# Nanobody replacements against a Streptomycetaceae STAS domain-containing protein

The target was a STAS domain-containing protein from Streptomycetaceae.

Target sequence: MTTHQPQPAAPGPLPVIAPHGDFDEDTLPPLEAQVREAVNAHGGLILDAANITFGDSTFLRLIMTTHQEADLRIAAPSPAITRLISIVGADQVLNIHPTVEAARSA

Starting nanobody, numbered sequentially rather than by an antibody scheme: QVQLVETGGGLVQPGGSLRLSCTASGFTISDFKMRWVRQAPGKGLEWLSGIAANSGYTTYADSVKGRFTISRDNAKNTLYLQMNSLQPDDTAVYFCAAFGVIDDPDGSGFEIKNYWGQGTQVTVSS

Computed backbone of the complex, before any changes:
């Protein structure tokens, strides 16, 4: 039995997803659905993280697996998200930008 | 044990072509985001190209877009970089890198894996 690996959608501008608030196992599913849709349709996304006030390990896992599987660009991370990324050393592997505009041109 | 081994480097004249290979052992390359990175003499690391886990979506730095092509052969567990129209400023050590997320078996957490090869020298000169 063979599985077909679908080709990613044609390249185009990456969609911007700009979530608000706290993200944990209970609140993550709608964001996860948006992220998966963007990856399937566009091959990636820009995550505008300016208004994310908290992210736990399930949020971090979503970020890291999305980076693994797609073109993930993180824009304007809040102080909470900046600290989360820095604590786990992910700032060396993730594509982080100071603004959405900078992320678009990367 | 995990290992990435780059081959195919060498000396080439300007305008020439090379194909680099990176063979992985200890993991399945389609499960990882694979990347090519180079370091020119006296310079820092420069990201060149990536191929996403599973889907195989590819990305390129502007400096190599149109000249370099990343690809993989999952059956051989090997990543490639086809480099065309090489110029002297492409002279560098070229590294293969792998990024992956591995879930703990009981579902309690995850680990980030970031593997690097030893590099292969590419020299472009007359």

All structures and binding outcomes here were computed predictions, not measurements.

## G100D

Binder Gly100 in CDR3, which only grazed target Gln68, was replaced with aspartate. The change was predicted to be very harmful, and the starting design remained the reference, the best design so far. The mutant could not be placed reliably on the target, perhaps because a carboxylate was costly to bury there.

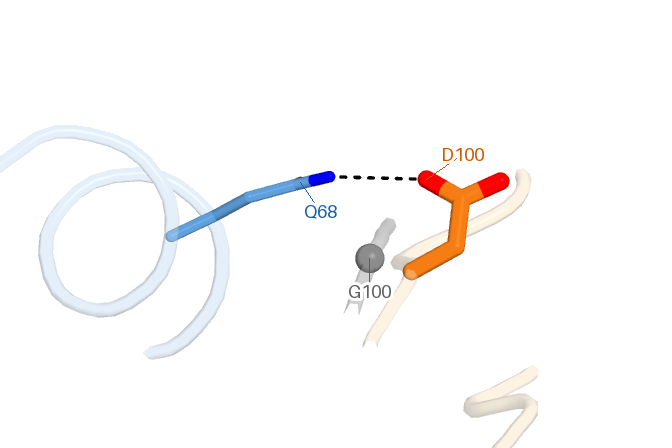
G100D beside target Gln68, with the old side chain in gray, the new one in orange and target residues in blue. Only one of the repeated predictions is pictured each time, with dashes for its possible hydrogen bonds; the text counts only contacts that most of the models share.

## Y57R

Arginine replaced binder Tyr57 in CDR2, which lay against target Pro8 and the loop residue Gly43. This was predicted to be harmless but no help, and the reference stood. Arg57 retained only the Gly43 contact, suggesting that the ring's contact with Pro8 was dispensable.

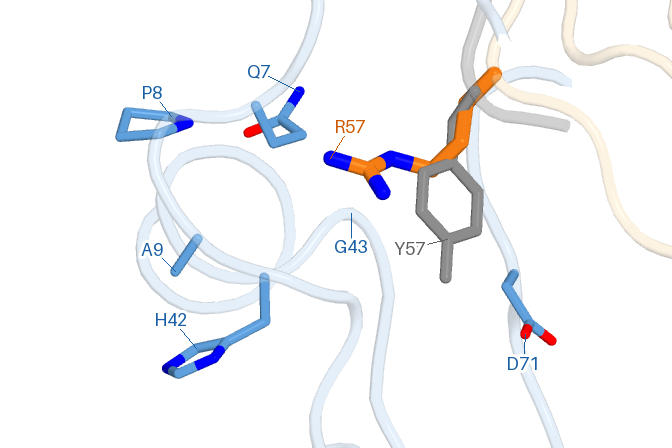
Y57R with nearby target residues, including Pro8, Gly43 and Asp71.

## F99W

Binder Phe99 in CDR3 nestled among target Met64, His67, Gln68 and Val93, all in helices. Replacing it with tryptophan was computed to be highly unfavorable, and phenylalanine stayed. No dependable binding arrangement emerged, possibly because the larger indole did not fit where the phenyl ring had.

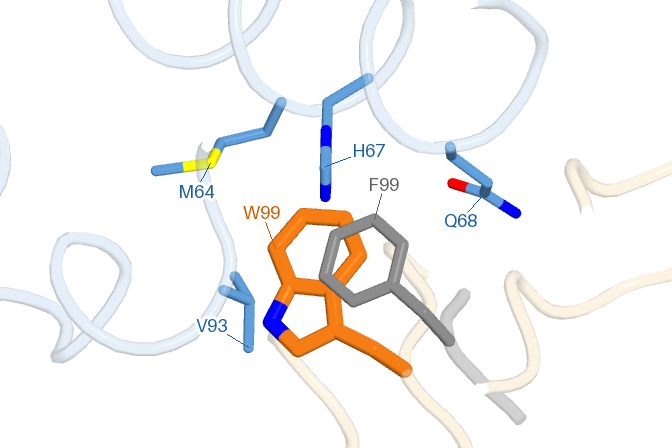
F99W among target Met64, His67, Gln68 and Val93.

## V101Y

Tyrosine replaced binder Val101, a CDR3 residue that touched target Met64, Thr65 and Gln68 and hydrogen-bonded to Gln68 through its own backbone. The mutant scored far below the reference and was dropped. Its position on the target was uncertain; a long aromatic side chain may have lacked room against the helix.

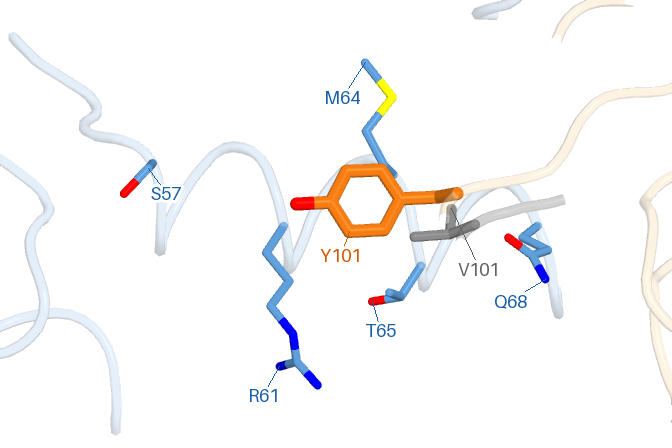
V101Y with target Ser57, Arg61, Met64, Thr65 and Gln68.

## Y57M

Binder Tyr57, next to target Pro8 and Gly43, was this time changed to methionine. The replacement was predicted to boost binding, and the mutant became the reference. Met57 touched target Gly43, Ala70 and the strand residue Asp71, while binder Asn114 settled against target Val93. A flexible, uncharged chain may have followed this surface better than tyrosine or arginine.

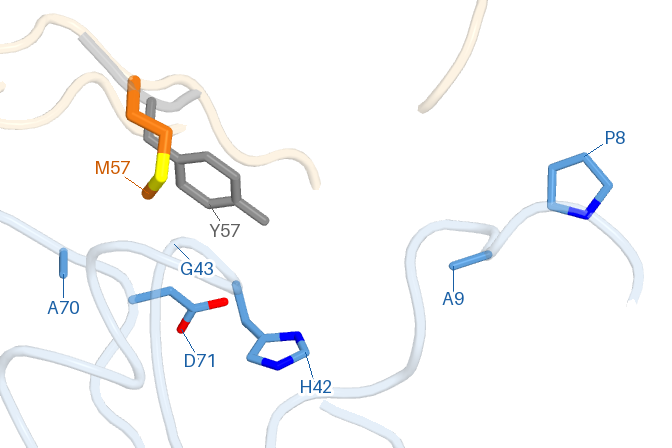
Y57M with surrounding target residues, including Pro8, Gly43, Ala70 and Asp71.

## A52S

In the Y57M reference, binder Ala52 in CDR2 rested on target Glu69. Serine here was computed to be unfavorable and was not kept. Ser52 still touched Glu69, but binder Met57 lost contact with target Ala70. The hydroxyl gained no hydrogen bond to the target, so it may have shed water without compensation.

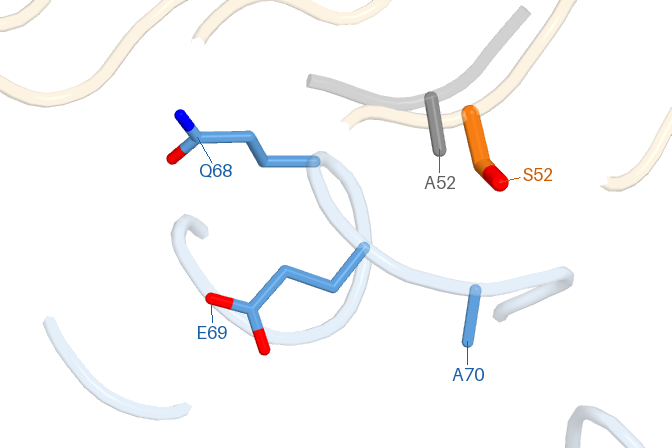
A52S beside target Gln68, Glu69 and Ala70.

## N54Y

Binder Asn54 in CDR2, hydrogen-bonded to target Glu69, was changed to tyrosine. The mutant was expected to be a stronger binder and became the reference, carrying Y57M and N54Y. Tyr54 lay against Glu69 without the hydrogen bond. That bond was apparently not essential, although the contacts alone did not explain the gain.

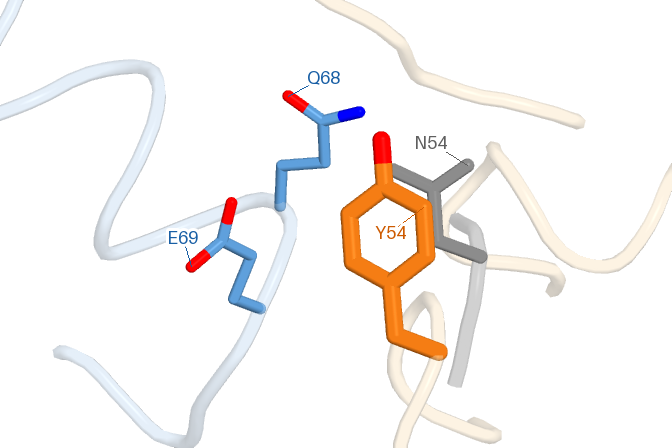
N54Y beside target Gln68 and Glu69.

## A52V

Valine was next tried at binder Ala52, which touched target Glu69. It was predicted to be helpful and joined Y57M and N54Y in the reference. Val52 reached target Ala70 as well as Glu69, while binder Met57 gave up its Ala70 contact. A little more nonpolar bulk probably filled space that alanine and serine left open.

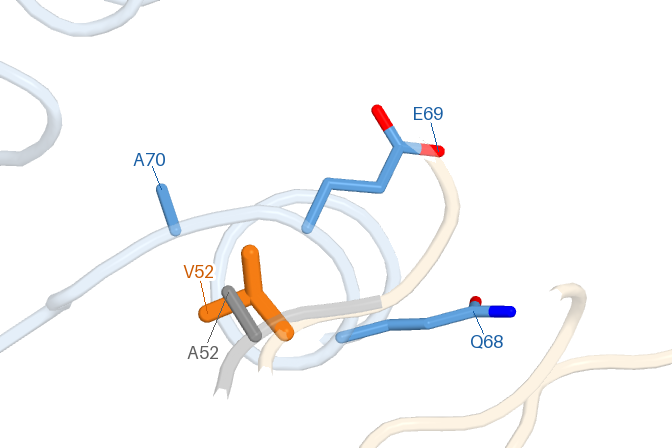
A52V beside target Gln68, Glu69 and Ala70.

## K33N

Binder Lys33 in CDR1 hydrogen-bonded to the backbone of target His67 and Ala70 and leaned on His67 and Gln68. Changing it to asparagine was predicted to diminish binding, so lysine stayed.

Asn33 kept the His67 bond and Gln68 contact but lost the Ala70 bond, probably for lack of reach. The binder shifted, bringing its Met57, Ile112 and Asn114 against target Ala70, Val88 and Val93, respectively, while its Val101 lost packing with Gln68. The added contacts apparently did not compensate.

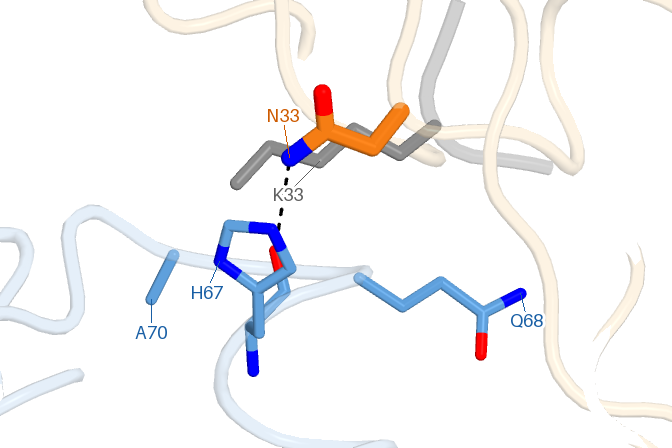
K33N with target His67, Gln68 and Ala70.

## D31K

Lysine reversed the charge of binder Asp31 in CDR1, whose backbone hydrogen-bonded to target Gln68. The mutant scored about level with the reference and was not adopted. The bond survived a shift of the binder, consistent with a main-chain interaction that depended little on the side chain.

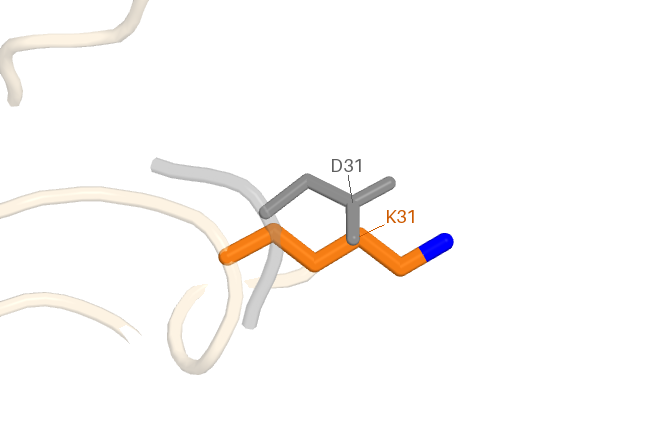
D31K, with no target residue near enough to be drawn.

## G100S

Binder Gly100, in marginal contact with target Gln68, was changed to serine. The replacement was computed to be neutral, and glycine was retained. Binder Ser100 and Tyr54 both formed hydrogen bonds to Gln68, and binder Arg35 bonded to the backbone of target Val93, but binder Val101 lost its packing with Gln68. The new bonds may only have repaid that loss and the cost of displacing water.

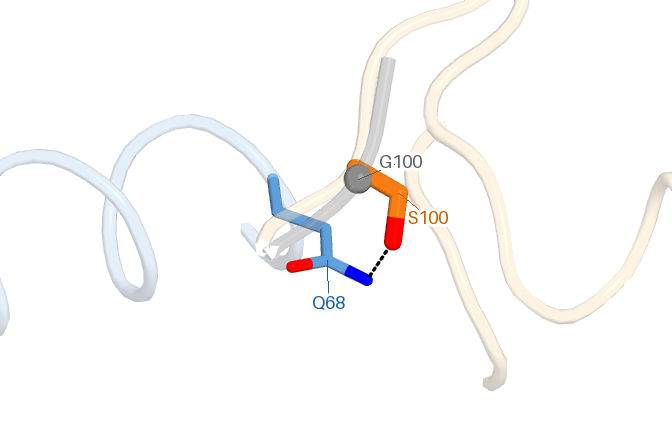
G100S beside target Gln68.

## G100Y

Tyrosine then replaced the same binder glycine at the edge of target Gln68. This mutant was expected to be a weaker binder and was set aside. Tyr100 lay against Gln68 in a shifted complex where binder Val101 no longer did. Binder Phe110 gained contact with target Met64, and binder Arg35 and Asn114 with target Val93. Unlike serine, the bulky ring probably forced a poorer overall fit.

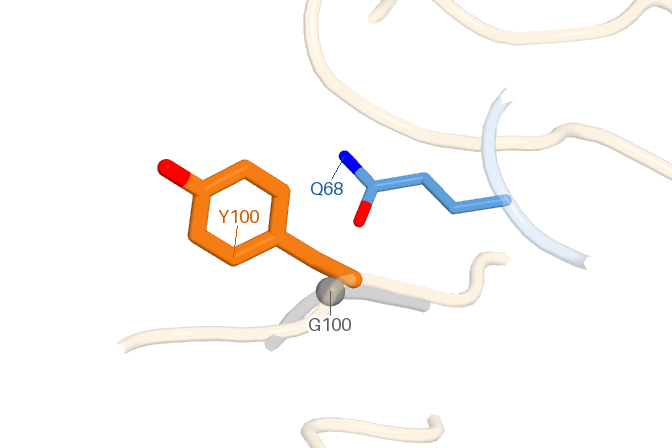
G100Y beside target Gln68.

## V52L

Binder Val52, seated on target Glu69 and Ala70, was lengthened to leucine. This was predicted to diminish binding sharply, and valine stayed. Leu52 touched the same residues, but binder Lys33 lost its bond to Ala70. Binder Met57 and Val101 also lost packing with target Gly43 and Gln68, respectively, although binder Phe110 reached target Ser57. Leucine seemed to overfill the space and pry its neighbors away.

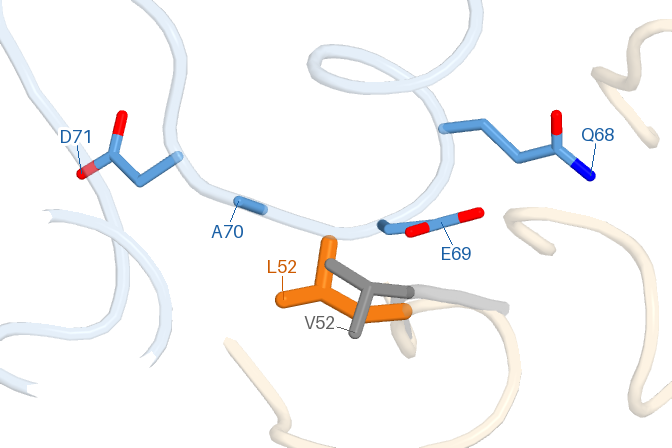
V52L with target Gln68, Glu69, Ala70 and Asp71.

## N114L

Leucine replaced binder Asn114 in CDR3, which only brushed target Val93 in this reference. The change was predicted to be harmless, without benefit, and was not carried forward. The binder shifted, yet Leu114 remained at the fringe of Val93, probably too distant for its hydrophobicity to matter.

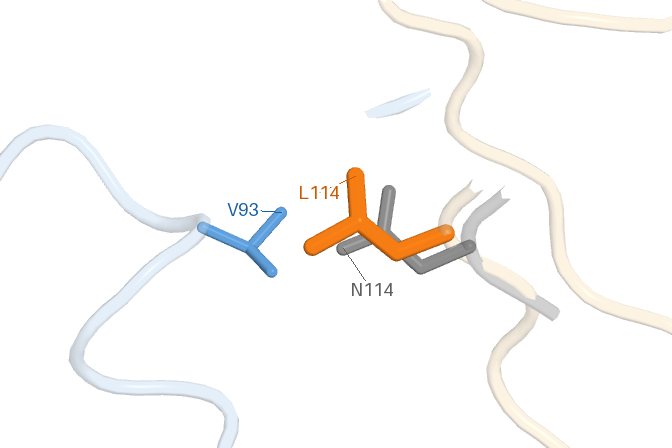
N114L near target Val93.

## K33T

Threonine replaced binder Lys33, which bridged the backbone of target His67 and Ala70 and lay along His67 and Gln68. The mutant scored far below the reference and was discarded. Thr33 touched Gln68 and bonded to its backbone instead, and binder Met57 regained target Ala70. Like asparagine, threonine was probably too short to form the bridge, and losing the His67 bond as well may explain the larger penalty.

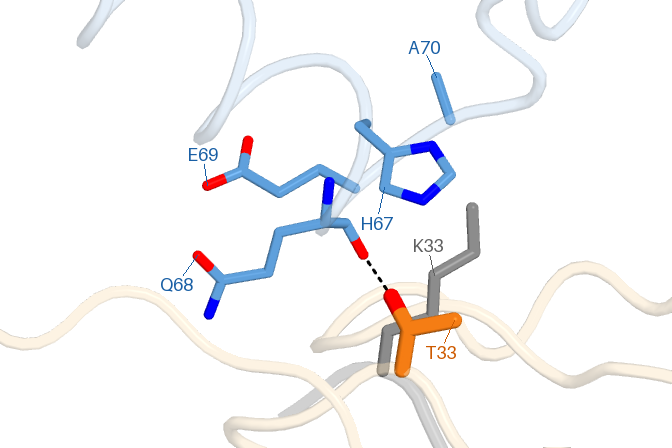
K33T with target His67, Gln68, Glu69 and Ala70.

## Y54P

Binder Tyr54, resting on target Glu69, was changed to proline. Predicted binding was about unchanged, and the reference kept tyrosine. Pro54 hardly reached Glu69. As the binder shifted, its Ala53 and Val101 lost packing with target Gln68, while its Arg35 bonded to the backbone of target Val93 and its Asn114 touched that residue. Either these changes balanced out or the ring's contact had contributed little.

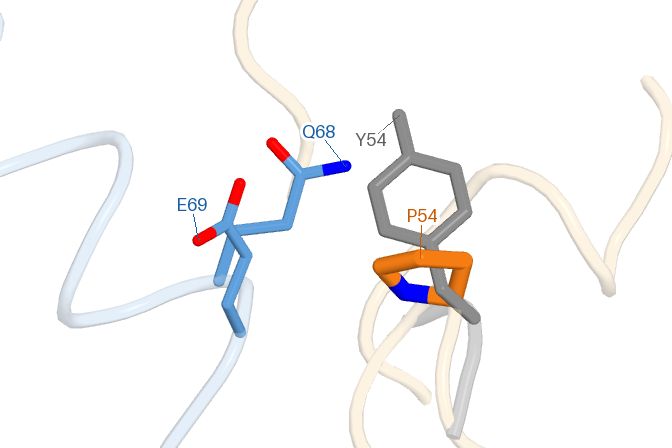
Y54P beside target Gln68 and Glu69.

## N114F

Phenylalanine replaced binder Asn114 at its glancing contact with target Val93. The mutant scored on a par with the reference, which was retained. In a shifted complex, Phe114 pressed against Val93, binder Arg35 bonded to the Val93 backbone, and binder Phe110 and Ile112 reached target Ser57 and Val88, respectively. The contacts did not explain why no gain followed.

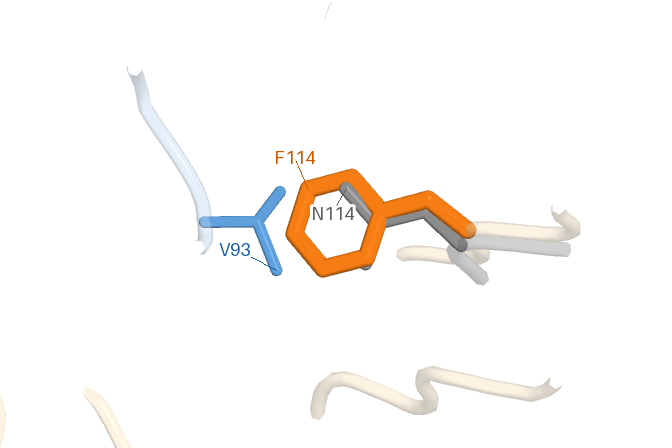
N114F near target Val93.

## A52V, N54Y and Y57M together

The best design overall carried A52V, N54Y and Y57M, all in CDR2. It was expected to be a far stronger binder than the starting nanobody, and its interface was modelled with confidence.

Final sequence: QVQLVETGGGLVQPGGSLRLSCTASGFTISDFKMRWVRQAPGKGLEWLSGIVAYSGMTTYADSVKGRFTISRDNAKNTLYLQMNSLQPDDTAVYFCAAFGVIDDPDGSGFEIKNYWGQGTQVTVSS

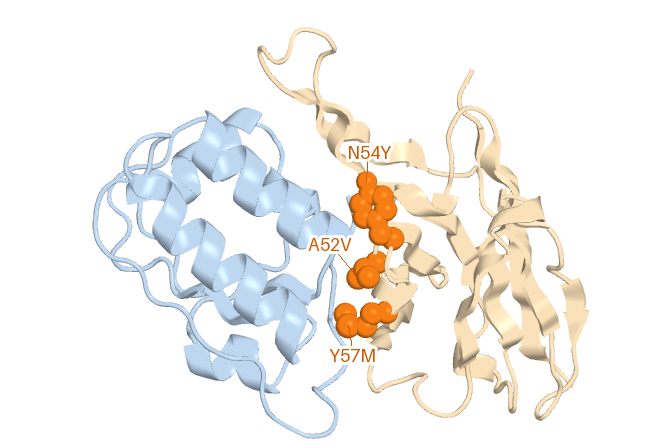
The final complex, with the target in pale blue, the binder in pale orange and the side chains from A52V, N54Y and Y57M as orange spheres.

The predictions favored a binder whose CDR3 covered the target's helical surface from Leu60 to Gln68. Binder Phe99, Val101 and Ile112 gathered around target Met64, binder Phe110 lay on target Leu60 and Arg61, and binder Asp103 formed a salt bridge with Arg61, though positions 103, 110 and 112 were never varied. At the helix end, the backbones of binder Asp31, Ala53 and Val101 hydrogen-bonded to target Gln68, and the long Lys33 side chain of the binder reached the backbone of target His67 and Ala70.

In CDR2, the predictions favored compact, nonpolar valine at 52, flexible, uncharged methionine at 57, and tyrosine over asparagine at 54, where proline did about as well as tyrosine. They disfavored shortening binder Lys33, enlarging Phe99 or Val101, serine or leucine at 52, and aspartate or tyrosine at 100. The replacements tried at binder positions 31 and 114 made little difference, and extra contacts alone did not reliably improve predicted binding.